# Nanobody design against an AlpA family transcriptional regulator from Desulfuromonadales

Target sequence: MKTQTRDNKNTETPATAEPFVSVKIAAEFLGIPENTCYKLALSRKVPSYKAGKLRRFKLSELAAWMESNRVAAGE

Starting nanobody, numbered sequentially along the chain: QVQLQESGGGLVQSGGSLRLSCAASRNTIKIYTMGWYRQAPGNQRELVASINIVGQTRYVDSVKGRFTISRDIAENTVYLQMNSLNPEDTAVYYCKGFSLERGEVVAYWGKGTQVTVSS

Here is the predicted structure of the unmutated complex.
């Protein structure tokens, strides 16, 4: 079982508390320009969340998205 | 627990070339995006180049056409070929990588390697 650094004893749900990150951090993780990341989010090609005028992301979802878009070598 | 180790920095004359390398201490974890950042005295650390797990690259405008990033995914190693160096490239160069560990994204930084370009 995974624990968080700020946990009290016996806390077991850290994955459901994953923080939202900005487009700047999301783009850095994906290795693409910020405006490209924003355009992908607007066209709903990457997972994102709206918070008013802001776009927010969860890095674990972006990792899964990258894995699902992988083109296997030798196809 | 993962450490990134840079090498290849040093002193070079203007117009010269250097090749930086950065290797993860373990090859068994997946590192998604790896990149190079630099920090000159009095400045904030800035992205120089990055490469993601599918091979897409980014460069800051001031190094486009002069620097080339590449990686060896199996070895969790990233390289930065730096050509046509000028004194404005003088900085400490840091390697950074992202991994996903037990549902969390973890960022790792190297200790940095000094690059000094003399005029």
């Amino acid at each position: 079982m995974k624990t968080q650094t700020r946990d009290n004893k016996n806390t077991e749900t850290p994955a459901t508390a994953e923080p939202f990150v900005s487009v700047k951090i999301a783009a850095e993780f994906l290795g693409i320009p910020e405006n490209t990341c924003y355009k992908l989010a607007l066209s709903r090609k990457v997972p994102s969340y709206k918070a008013g005028k802001l776009r927010r992301f969860k890095l674990s979802e972006l990792a899964a998205w990258m894995e699902s878009n992988r083109v296997a070598a030798g196809e | 627990q993962v450490q990134l180790q840079e090498s290849g920095g040093g002193l070079v004359q203007s117009g010269g070339s250097l090749r930086l390398s950065c290797a993860a201490s373990r090859n068994t974890i997946k590192i998604y995006t790896m990149g190079w950042y630099r920090q000159a005295p009095g400045n904030q650390r800035e992205l120089v180049a990055s490469i993601n797990i599918v091979g897409q690259t980014r460069y800051v405008d001031s190094v486009k056409g002069r620097f080339t990033i590449s990686r060896d995914i199996a070895e969790n190693t990233v390289y930065l070929q730096m050509n046509s160096l000028n004194p404005e490239d003088t900085a400490v160069y840091y390697c950074k990588g992202f991994s996903l560990e037990r549902g969390e994204v973890v960022a790792y930084w190297g200790k940095g390697t000094q690059v000094t370009v003399s005029s």

All structures and binding outcomes here were predicted by computation, and none was measured.

1. The first candidate combined T33S in CDR1 with I53V in CDR2. Thr33 had hydrogen-bonded to the backbone of target Phe29, and Ile53 had rested on target Met66. The pair was predicted to bind worse, so the starting design remained the baseline. No reliable binding mode emerged. Each swap removed a methyl group and may have loosened the fit, but their effects could not be separated.

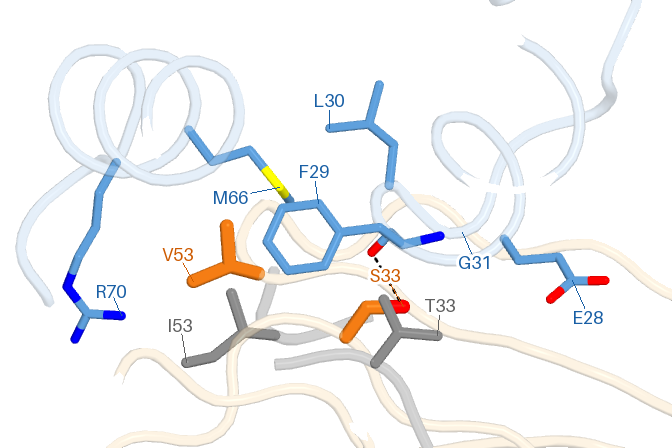
T33S and I53V near target Phe29, Leu30 and Met66, with old side chains in gray, new ones in orange and target residues in blue. Only one of the repeated predictions is pictured each time, with dashes for its possible hydrogen bonds; the discussion ignores those that don't recur across predictions.

2. V54L lengthened a CDR2 side chain that had made no consistent contact with the target. This was predicted to be advantageous and became the baseline. Leu54 lay against target Trp65, Met66, Asn69 and Arg70, and the nanobody's Gln56 picked up target Ile32. The extra carbon probably let the side chain reach and bury a surface that valine fell short of.

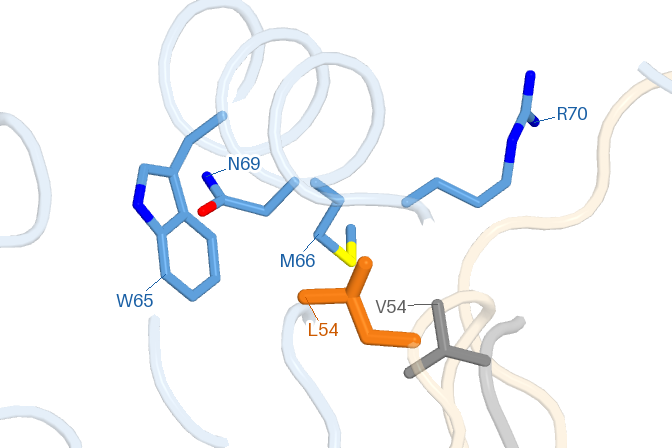
V54L with target Trp65, Met66, Asn69 and Arg70.

3. K30D in CDR1 came with K96H in CDR3. Lys30 had formed a salt bridge with target Glu67, though close to the like charge of target Arg70, and Lys96 had paired with target Glu28. Predicted binding was far worse, and both lysines stayed. The complex could not be modelled with confidence. Aspartate would repel Glu67, and a shorter, mostly neutral histidine would be a poor partner for Glu28, so either swap could have been responsible.

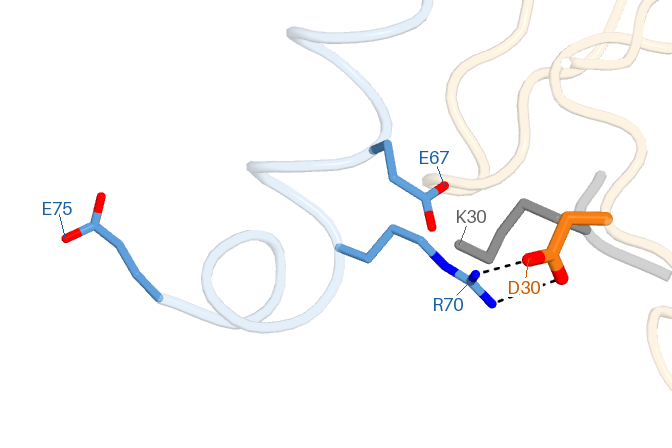
K30D with target Glu67, Arg70 and Glu75.

4. S50D and I53G both altered CDR2, where Ser50 had hydrogen-bonded to the backbone of target Gly31 and Ile53 had touched target Met66, Glu67 and Arg70. The combination was predicted to be severely damaging and was dropped. It gave no dependable pose. Glycine would leave a gap and make the loop more flexible, while aspartate might bury a charge against the target's backbone.

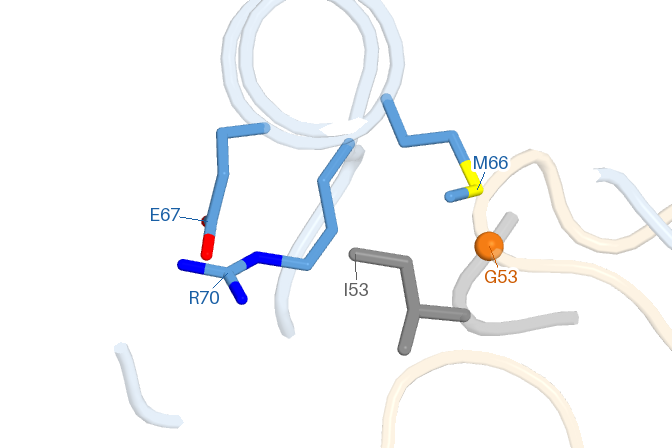
I53G, with the variant overlaid on the baseline pose, beside target Met66, Glu67 and Arg70.

5. T33N replaced the CDR1 threonine that bonded to the backbone of target Phe29 and also leaned on target Leu30. The candidate was predicted to bind worse and was set aside. Its placement on the target was uncertain. Asparagine can donate hydrogen bonds, but its longer reach and lack of a methyl group probably suited this close approach less well.

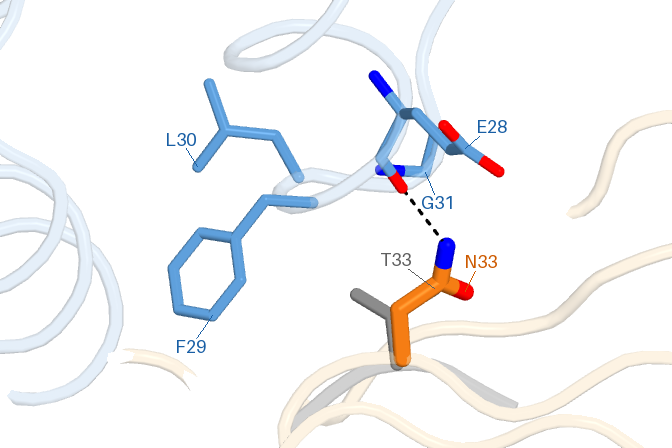
T33N beside target Glu28, Phe29, Leu30 and Gly31.

6. In CDR2, R58N exchanged an arginine lying against target Ile32 and Pro33 for a shorter, neutral residue. Better binding was predicted, and the swap entered the baseline. Asn58 touched the same two residues, so the contacts did not explain the gain. Possibly a long, charged side chain with no acidic partner had been costly to hold against this nonpolar loop.

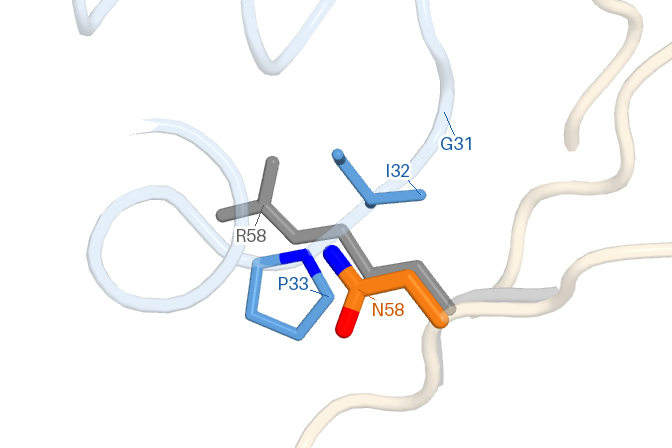
R58N with target Gly31, Ile32 and Pro33.

7. V105L enlarged a CDR3 residue that sat on target Phe29 and Leu59. It was predicted to be tolerated, with binding about the same, and the baseline was unchanged. Leu105 kept both partners. Elsewhere, Ile53 made contact with target Glu67, while framework Tyr37 lost its hydrogen bond to target Glu28. The hydrophobic patch appeared to accept either side chain.

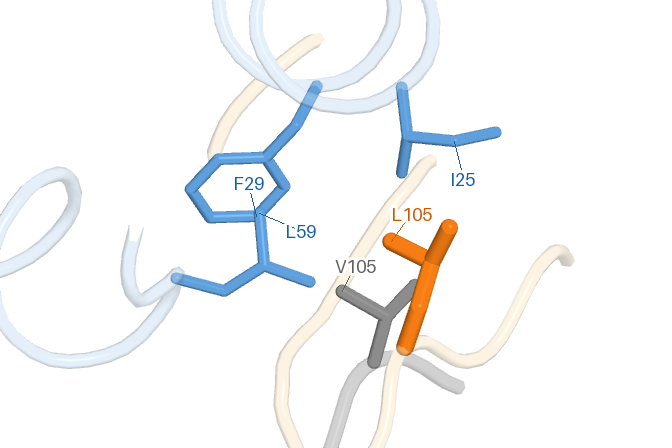
V105L with target Ile25, Phe29 and Leu59.

8. The next candidate paired V105L with Q56M in CDR2. Gln56 had touched target Ile32, and Val105 target Phe29 and Leu59. Together the swaps were predicted to be advantageous, and both were carried forward. Met56 reached target Trp65 as well as Ile32, while Leu105 kept valine's partners. Since V105L alone had made little difference, the gain probably came from methionine, whose flexible, nonpolar chain should suit that surface better than an amide.

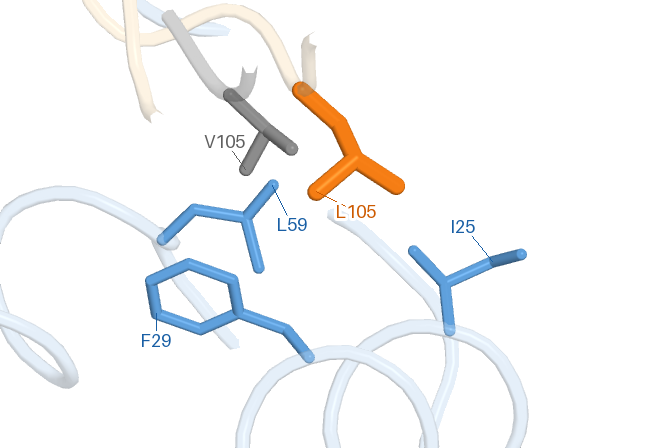
V105L, one of this candidate's two swaps, with target Ile25, Phe29 and Leu59.

9. T33D put an acid in place of the CDR1 threonine that met target Leu30 and the backbone of target Phe29. The swap was predicted to be highly damaging, and threonine was retained. No convincing complex was obtained. A carboxylate cannot donate a hydrogen bond to a backbone carbonyl, and it would probably be unfavorable to bury so near target Glu28.

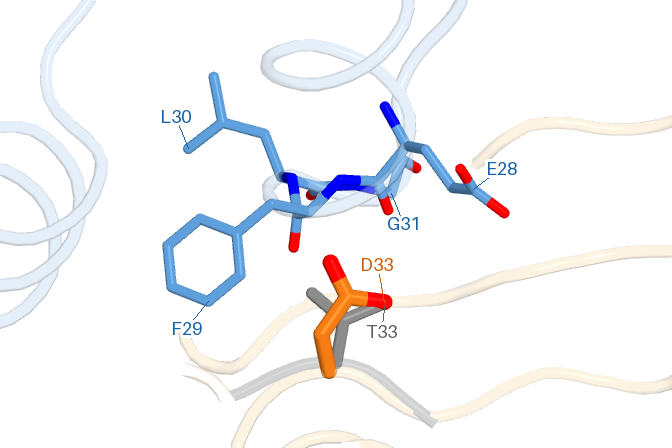
T33D, with the variant overlaid on the baseline pose, beside target Glu28, Phe29, Leu30 and Gly31.

10. F98R changed a CDR3 phenylalanine that lay across target Glu28 and Phe29. This candidate was predicted to bind worse and was not kept. Arg98 formed a salt bridge with Glu28 but no longer touched Phe29. The nonpolar contact was apparently worth more than another ion pair to a glutamate already served by the nanobody's Lys96.

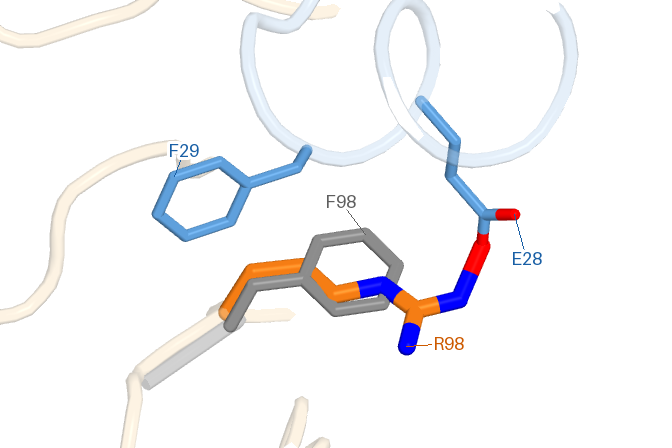
F98R with target Glu28 and Phe29.

11. L54F introduced a ring where the CDR2 leucine touched target Trp65, Met66, Asn69 and Arg70. The prediction was for much worse binding, so leucine stayed. Phe54 lost Met66, and the nanobody's Asn58 came away from target Ile32. The rigid ring probably could not settle as leucine did and shifted the loop. With valine also inferior, this site seemed to call for an intermediate size.

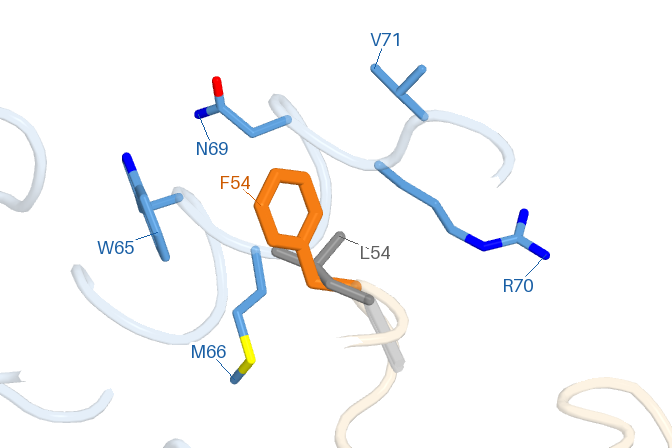
L54F with target Trp65, Met66, Asn69, Arg70 and Val71.

12. Y32I in CDR1 was combined with F98M in CDR3. Tyr32 had spanned target Phe29, Ala63, Met66 and Glu67, and Phe98 had covered target Glu28 and Phe29. The pair was predicted to be strongly damaging and was discarded. Met98 kept both partners, whereas the new isoleucine reached only Phe29 and Met66. That pointed to lost coverage of the target helix as a cause, although neither swap was tested alone.

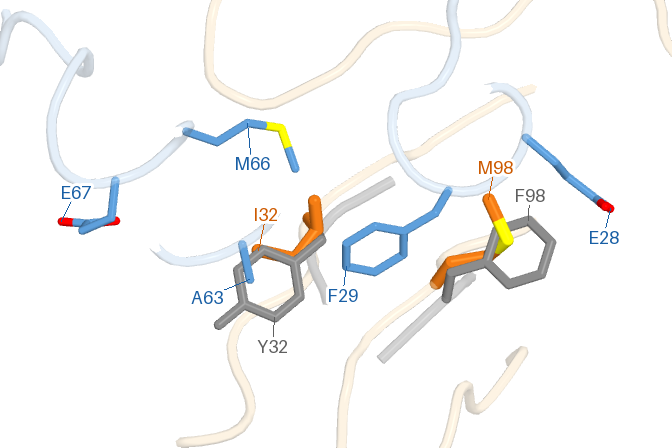
Y32I and F98M with target Glu28, Phe29, Ala63, Met66 and Glu67.

13. Y32W was tried with S50G. Tyr32 in CDR1 still contacted target Phe29, Ala63, Met66 and Glu67, and Ser50 in CDR2 bonded to the backbone of target Gly31. Binding was predicted to be worse, and the baseline stood. Trp32 preserved tyrosine's contacts, but Gly50 only grazed Gly31. Losing the serine's hydrogen bond was a plausible cause, though a poorer fit of the larger ring could not be excluded.

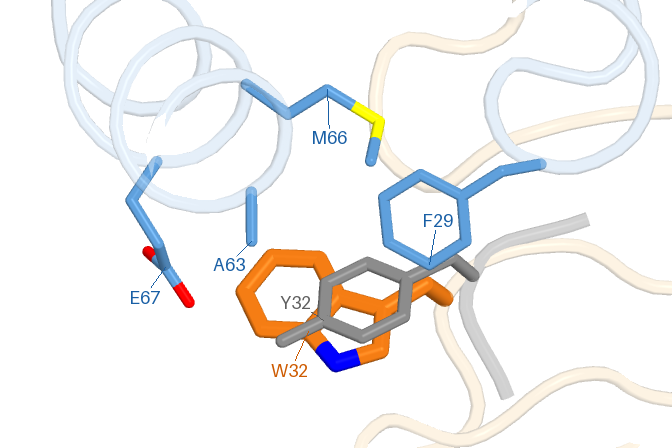
Y32W with target Phe29, Ala63, Met66 and Glu67.

14. F98V and E104Y both fell in CDR3. Phe98 had touched target Glu28 and Phe29, while Glu104 had no regular partner. The candidate was predicted to bind better and became the baseline. Val98 held on to Phe29, Tyr104 lay against target Pro19, and the nanobody's Leu105 traded target Leu59 for Glu28. Aromatic rings pack well on proline, and the smaller valine may have let the loop resettle, but the credit could not be divided.

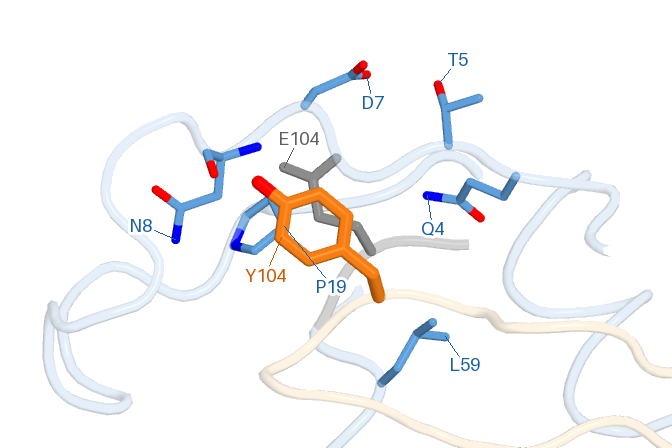
E104Y with target Pro19, Leu59 and the N-terminal residues Gln4, Thr5, Asp7 and Asn8.

15. N52Y in CDR2 accompanied Y104K in CDR3. Asn52 had hydrogen-bonded to the backbone of target Leu30 and touched target Met66, and Tyr104 had rested on target Pro19. These swaps were predicted to be very damaging, and neither was adopted. The nanobody had no well-defined position on the target. Tyrosine may have been too large for the asparagine's site, and lysine would give up the ring contact with proline.

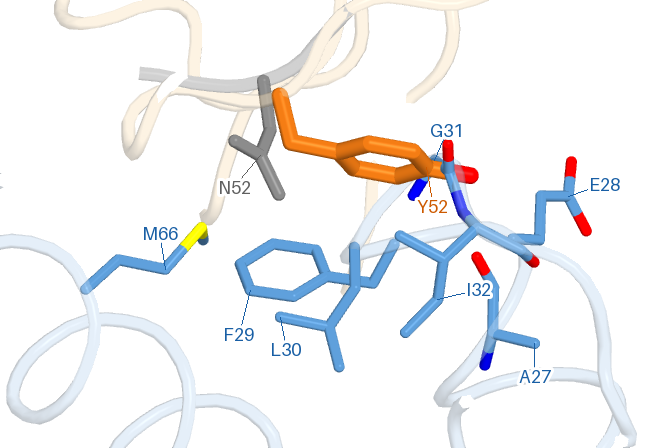
N52Y, with the variant overlaid on the baseline pose, near target Phe29, Leu30, Gly31, Ile32 and Met66.

16. T33Y placed an aromatic residue in CDR1 where threonine bonded to the backbone of target Phe29 and fitted against target Leu30 and Gly31. Far worse binding was predicted, and the baseline was kept. No trustworthy pose was found, probably because the ring had no room so near the target's main chain. Like the other swaps here, it suggested a site closely matched to threonine's size and hydroxyl group.

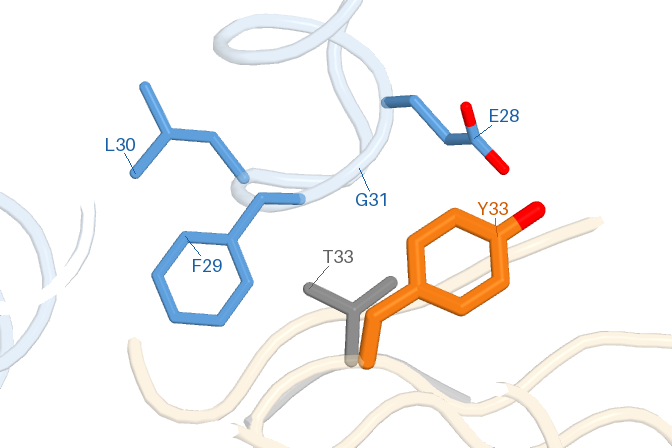
T33Y beside target Glu28, Phe29, Leu30 and Gly31.

The best design overall was candidate 14, carrying V54L, Q56M, R58N, F98V, E104Y and V105L. It had a confidently modelled interface and was predicted to bind far better than the starting nanobody.

Final sequence: QVQLQESGGGLVQSGGSLRLSCAASRNTIKIYTMGWYRQAPGNQRELVASINILGMTNYVDSVKGRFTISRDIAENTVYLQMNSLNPEDTAVYYCKGVSLERGYLVAYWGKGTQVTVSS

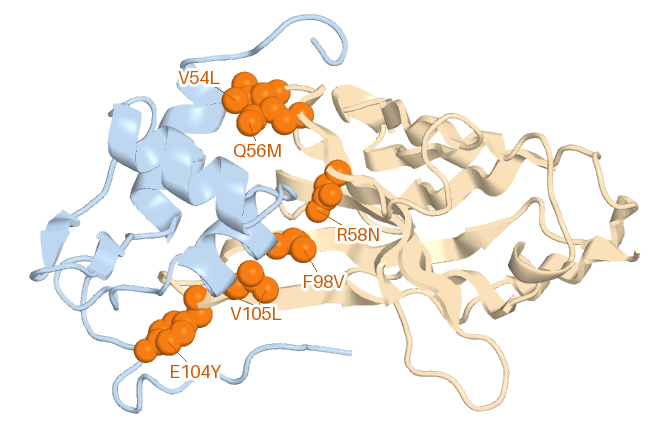
The final complex, with the target in pale blue, the nanobody in pale orange and side chains that differ from the start as orange spheres.

For this target, the predictions favored small polar side chains along the backbone from Phe29 to Gly31, supplied by the nanobody's Thr33, Asn52 and Ser50. Around them they favored nonpolar cover: Tyr32 across target Phe29, Ala63 and Met66, Ile53 and Leu54 on the helix bearing Met66, and Met56 between target Ile32 and Trp65. Neutral asparagine was preferred to arginine at nanobody position 58. In CDR3, the best model put aliphatic residues at 98, 100 and 105 on target Phe29, and Tyr104 on target Pro19. Its salt bridges joined the nanobody's Lys30, Lys96 and Glu101 to target Glu67, Glu28 and Arg6, respectively.

The predictions argued against acidic, bulky or longer polar replacements for the nanobody's Thr33, phenylalanine at 54, and trading nonpolar contact at 98 for a charge. On the weaker evidence of paired swaps, they also favored keeping both lysines, Tyr32, Ser50, Asn52 and the full bulk of Ile53.